# Side-chain swaps in a nanobody against ribosomal protein uS9

The target is small ribosomal subunit protein uS9: MERIHATGRRKKSIARLFISKGKSEININSKSFEEYFPTAVSQFKLLQPLNLTNNLDQYSININVVGGGVNGQVEAIRLALAKALCVLNEENRKILKPDGLLTRDSRNVERKKYGRKKARKKFQFSKR

The starting nanobody, numbered sequentially along its chain, is: EVQLVESGGGLVQAGGSLRLSCVASGITIEDRRFAWYRQPPGNERDWVATISDSNNIYADSVKGRFTVSRDNAKNTLYLQMNSLEPEDTATYYCWDYRNMIWGQGTLVTVSS

All structures and outcomes here are computational predictions, and none has been measured in a laboratory.

## R33Y and R98N

The first step swaps two binder arginines, R33Y in CDR1 and R98N in CDR3, and ranks far lower than the starting design. Originally, R33 forms a salt bridge with target E34 and a hydrogen bond with target S32, while R98 pairs with target D57. The variant cannot be placed reliably, and either swap could be responsible. The starting design remains the incumbent, the best so far.

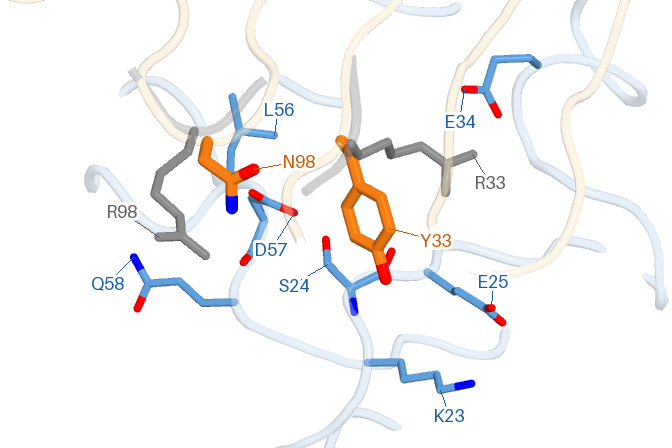
R33Y and R98N overlaid on the earlier pose, with old side chains gray, new ones orange and target residues, including E34 and D57, blue. In every panel, a dashed line is a polar contact in that particular model; only those that persist from model to model count as bonds in the text.

## R33Y

Alone, R33Y is also predicted to bind far more weakly. Tyrosine can donate a hydrogen bond but has no positive charge for target E34, which sits in a helix. This swap is enough to leave the binding geometry uncertain, even with binder R98 intact.

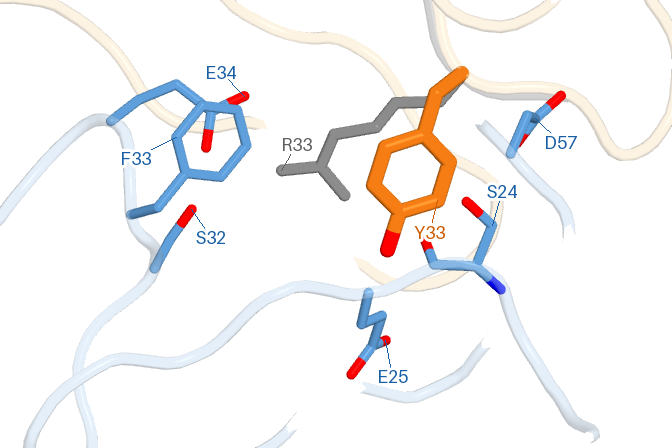
R33Y overlaid on the earlier pose, near target S32 and E34.

## R33L

R33L underperforms the incumbent in silico by a wide margin. Leucine can make neither of arginine's polar bonds to target S32 and E34, which may be why no dependable complex emerges.

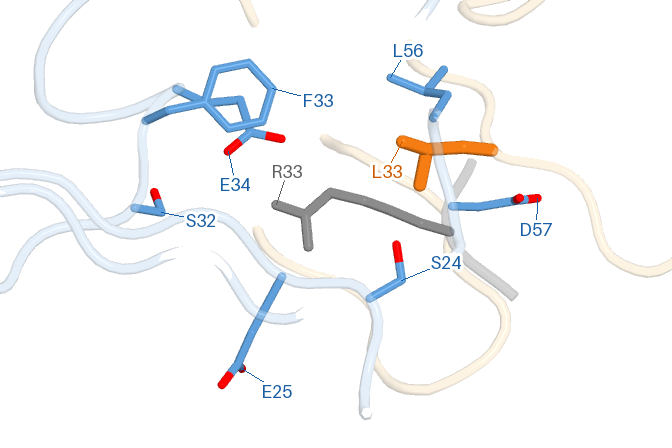
R33L with target S32, F33 and E34.

## I57S and I101Y

Combining I57S in CDR2 with I101Y in CDR3 ranks lower. Binder I57 rests against target E34 and E35, whereas serine only grazes target S32. Position 101, previously without a lasting partner, now meets target A119, and the repositioned binder brings M100 against target F44. These gains apparently fail to offset what is lost, though the swaps are not separated.

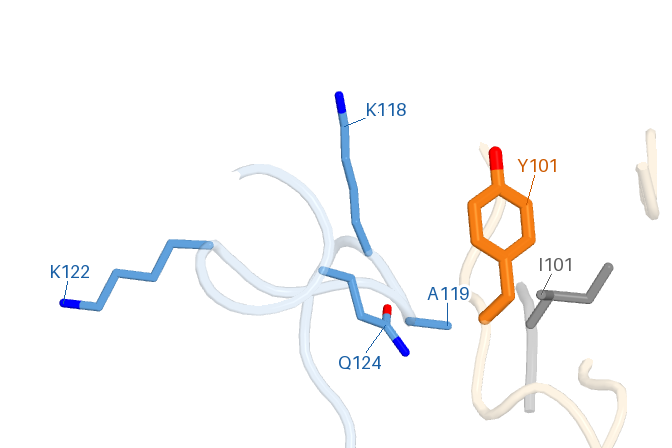
I101Y with target K118, A119, K122 and Q124.

## R33W and Y97G

R33W together with Y97G in CDR3 is computed to be strongly unfavorable. In the incumbent, Y97 lies against target F33 and L47 and hydrogen-bonds to target E34. Glycine removes that side chain, and tryptophan removes the charge at 33. With no trustworthy placement, the two losses cannot be weighed individually.

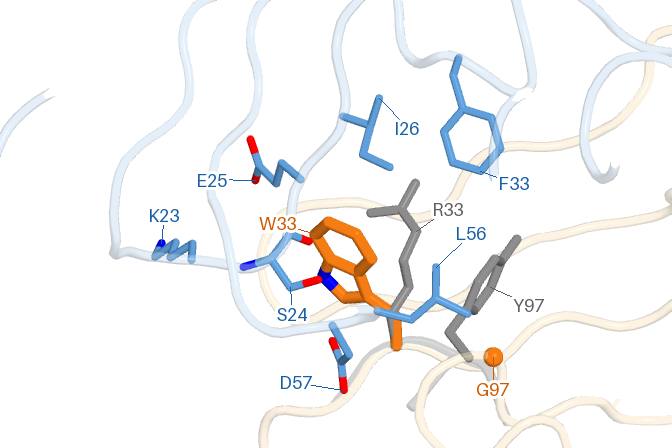
R33W and Y97G overlaid on the earlier pose, near target S24, F33 and L56.

## R33S

With R33S, predicted binding is far weaker. Serine is polar, but uncharged and probably too short to reach target E34 as arginine does. The binder's position becomes uncertain, suggesting that polarity alone is insufficient here.

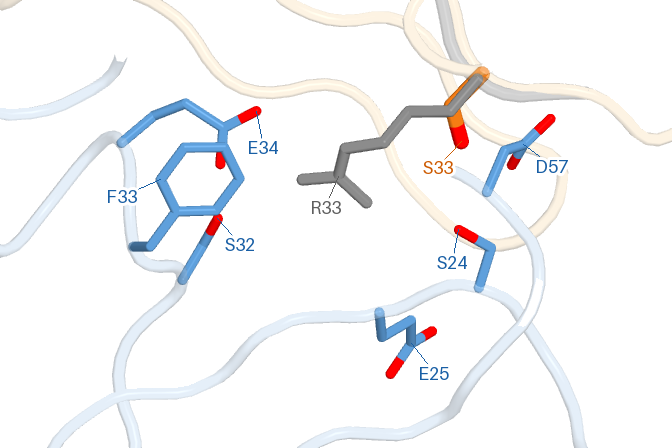
R33S overlaid on the earlier pose, beside target S32 and E34.

## R33Y and Y97F

Pairing R33Y with Y97F ranks far lower. Phenylalanine keeps the ring at 97 but lacks the hydroxyl, so both swaps remove partners of target E34, and no convincing complex results. Since R33Y does this alone, the step says little about Y97F.

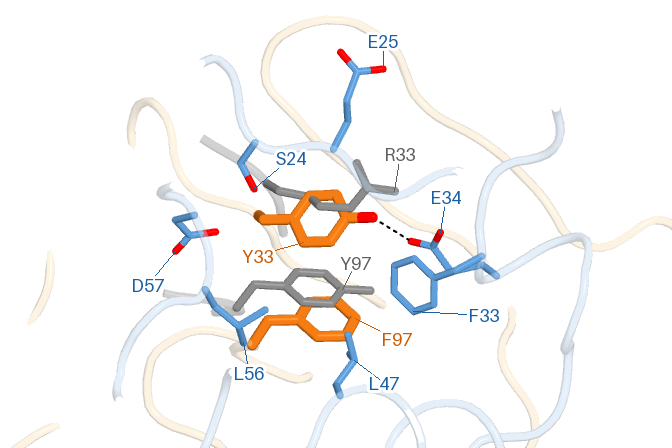
Y97F and R33Y with target F33, E34 and L47.

## R33V

R33V is computed to be highly unfavorable. Short, branched and nonpolar, valine offers nothing to the carboxylate of target E34, and the binder again lacks a reliable placement. Aromatic, aliphatic and small polar replacements fare alike, pointing to arginine's charge and reach as the missing properties.

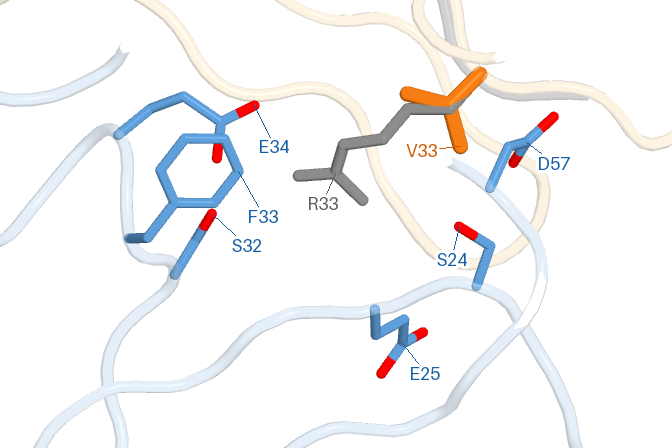
R33V overlaid on the earlier pose, near target S32 and E34.

## S54D and Y97D

Two aspartates, S54D in CDR2 and Y97D, underperform in silico. Binder position 54 trades a hydrogen bond with target E25 for a salt bridge with target K23. D97 gives up the ring's contacts and sits near the similarly charged target D57. As the binder moves, Y37, T50 and R98 lose their packing against target F44, E34 and D57, respectively. Repulsion is a plausible cause, although S54D may contribute.

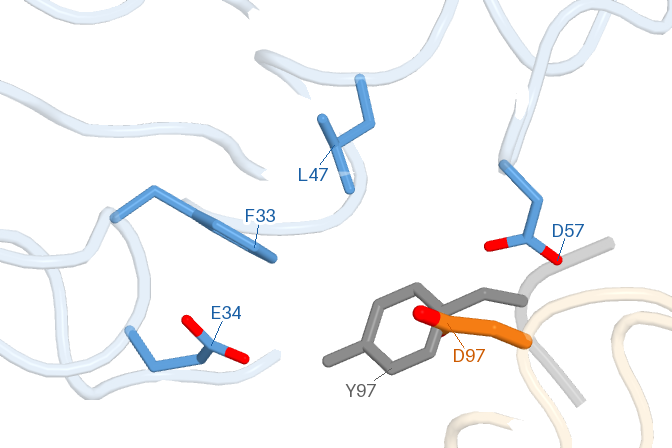
Y97D with target F33, E34, L47 and D57.

## R33T and Y97W

The R33T and Y97W variant ranks lower, though less severely than earlier swaps at 33. T33 has no persistent partner, while W97 spreads across target F33, Q43, F44 and L47. The binder resettles, losing the same Y37, T50 and R98 packing as in the previous step. Tryptophan's broad surface may partly compensate for the missing arginine, but neither swap is tested alone.

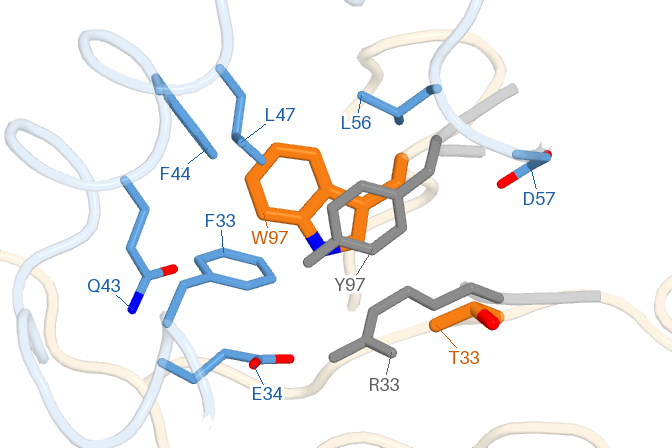
Y97W and R33T with target F33, E34, Q43, F44 and L47.

## Y97I

Y97I is predicted to bind more tightly and becomes the incumbent. Isoleucine keeps the contacts with target F33 and L47 while giving up the hydrogen bond to target E34, which therefore seems dispensable. The binder adjusts so that M100 also reaches target F44. A more compact hydrophobic residue may let CDR3 settle better against these helical residues.

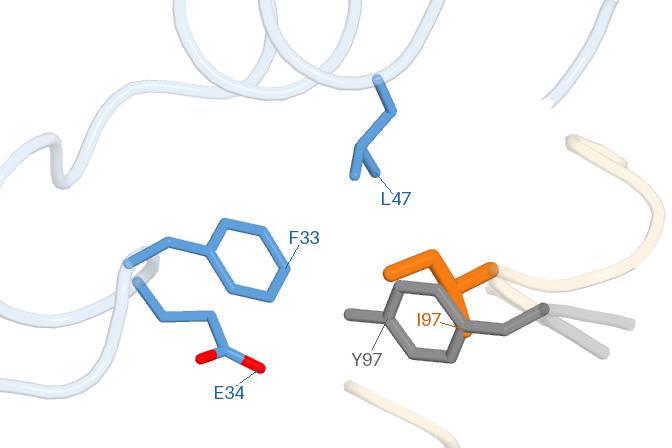
Y97I with target F33, E34 and L47.

## N56T and M100F

Adding N56T in CDR2 and M100F in CDR3 outperforms the Y97I incumbent in silico, and both are carried forward. Binder position 56 makes no lasting contact before or after. F100 retains methionine's contacts with target F44, N51 and L56 and adds target L47, while binder I97 now touches target D57. Better coverage of this largely hydrophobic patch is the likelier explanation, but a role for N56T is not excluded.

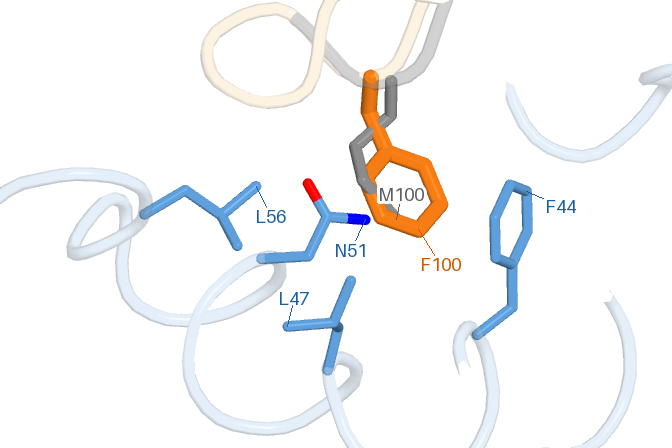
M100F with target F44, L47, N51 and L56, the old binder overlaid on the new pose.

## R33Y and R98K

On this background, R33Y with R98K ranks far lower. The incumbent's R33 pairs with target E34, and its R98 holds target D57 through packing, a salt bridge and a hydrogen bond to the backbone. Lysine preserves the charge at 98, yet the complex is no longer modelled with confidence. Given its earlier effect, R33Y could account for this alone.

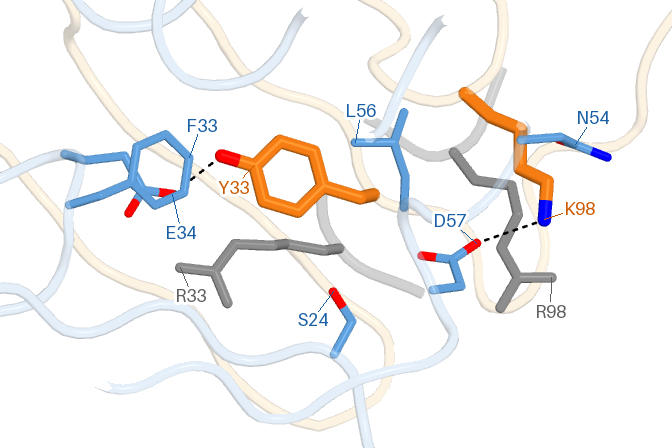
R98K and R33Y with target E34, L56 and D57.

## I57K

I57K is predicted to bind more weakly. Where isoleucine leans on target E34, lysine forms salt bridges with target E25 and E34 and touches target S32, while binder T50 loses its packing against E34. The new ion pairs may not repay the lost packing and the cost of stripping water from charged groups.

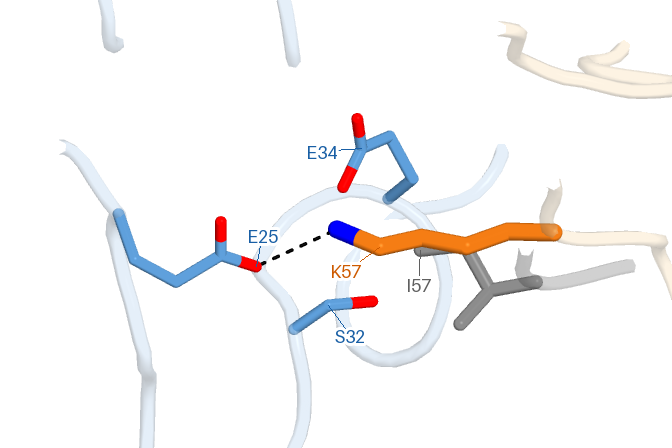
I57K with target E25, S32 and E34.

## F100V

F100V is computed to be unfavorable. Phenylalanine spans target F44, L47, N51 and L56, whereas valine holds none of them consistently. Binder R98 gains contact with target L56, but I97 loses target D57. Hydrophobicity at 100 appears useful only with enough length to reach the patch.

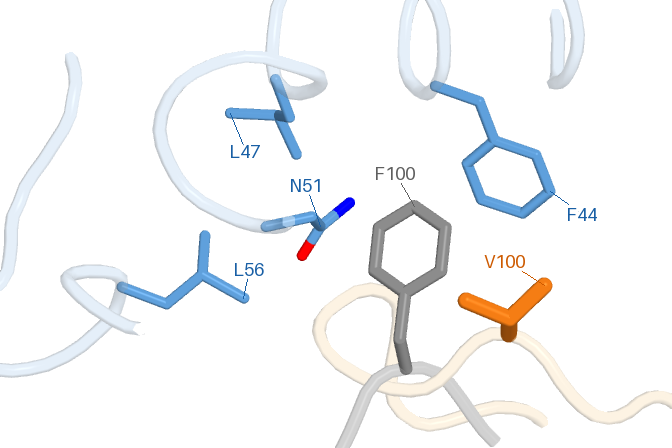
F100V with target F44, L47, N51 and L56.

## T50V and R98Y

T50V in CDR2 combined with R98Y underperforms heavily in silico. Valine resembles threonine in shape but lacks the hydroxyl that bonds to target E34, and tyrosine cannot form arginine's salt bridge with target D57. Both acids lose a partner and the binder cannot be positioned reliably, leaving each swap's share unknown.

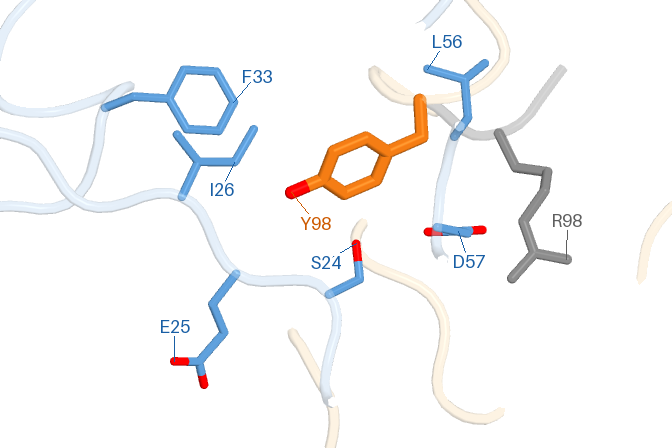
R98Y with target S24, L56 and D57.

## T50R and I97R

Introducing T50R and I97R ranks higher, and both are kept. R50 still lies against target E34, with a salt bridge replacing threonine's hydrogen bond. R97 exchanges packing against target L47 and D57 for hydrogen bonds to the backbone of target S24 and L56. Binder R33 leaves target E34 for the backbone of S24, and binder F100 loses target L47. R50 seems to take over the acid, freeing R33 to join R97 at the target's loops, though the gain belongs to the pair.

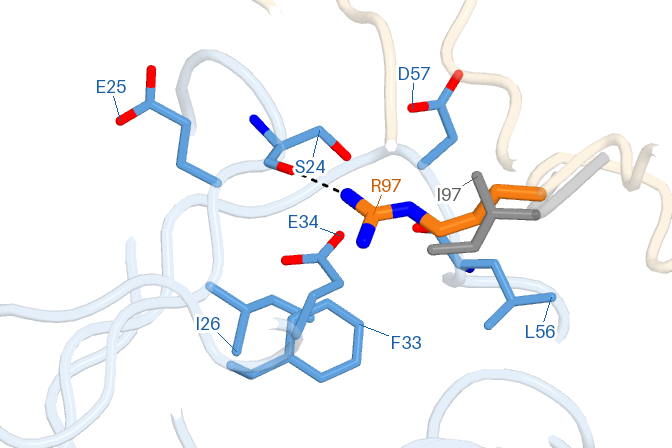
I97R with target S24, F33, L56 and D57.

## Y97R, T50R, N56T and M100F together

The best design overall carries these swaps and ranks far higher than the start, with a confidently predicted interface: EVQLVESGGGLVQAGGSLRLSCVASGITIEDRRFAWYRQPPGNERDWVARISDSNTIYADSVKGRFTVSRDNAKNTLYLQMNSLEPEDTATYYCWDRRNFIWGQGTLVTVSS

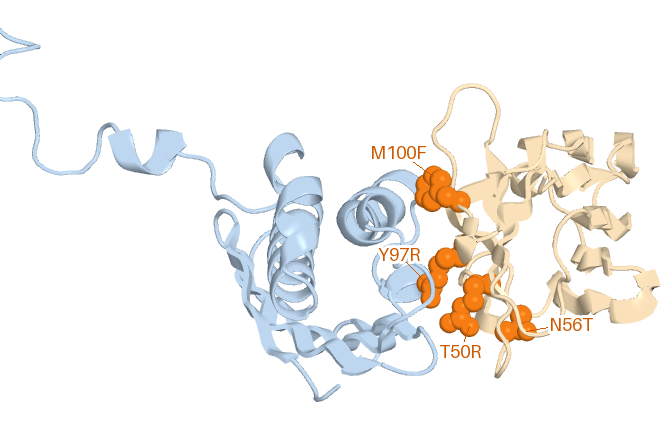
The whole final complex, with the target pale blue, the binder pale orange and side chains that differ from the start as orange spheres.

## What the predictions favor against uS9

The predictions favor long, positively charged partners for target E34 and D57. Binder R98 serves D57, while E34 pairs first with binder R33 and finally with R50. Arginine remains the preferred residue at 33, where it ultimately bonds to the backbone of target K23 and S24. Position 97 accepts either isoleucine for compact packing or, alongside R50, arginine for reaching the target's backbone.

The target's hydrophobic patch around F44, L47 and L56 favors large nonpolar side chains. Binder F100 covers it with help from W95 and framework residues Y37 and W102. Binder I57 and framework W47 rest against target E34 and E35, and framework R45 meets target A40. W95 and the framework positions are never varied, so their importance is inferred from contacts alone.

The predictions disfavor uncharged replacements at 33, a short side chain at 100 and lysine at 57. With less certainty, because these swaps come only in pairs, they also argue against replacing R98, placing serine at 57, or putting aspartate at 97 near target D57.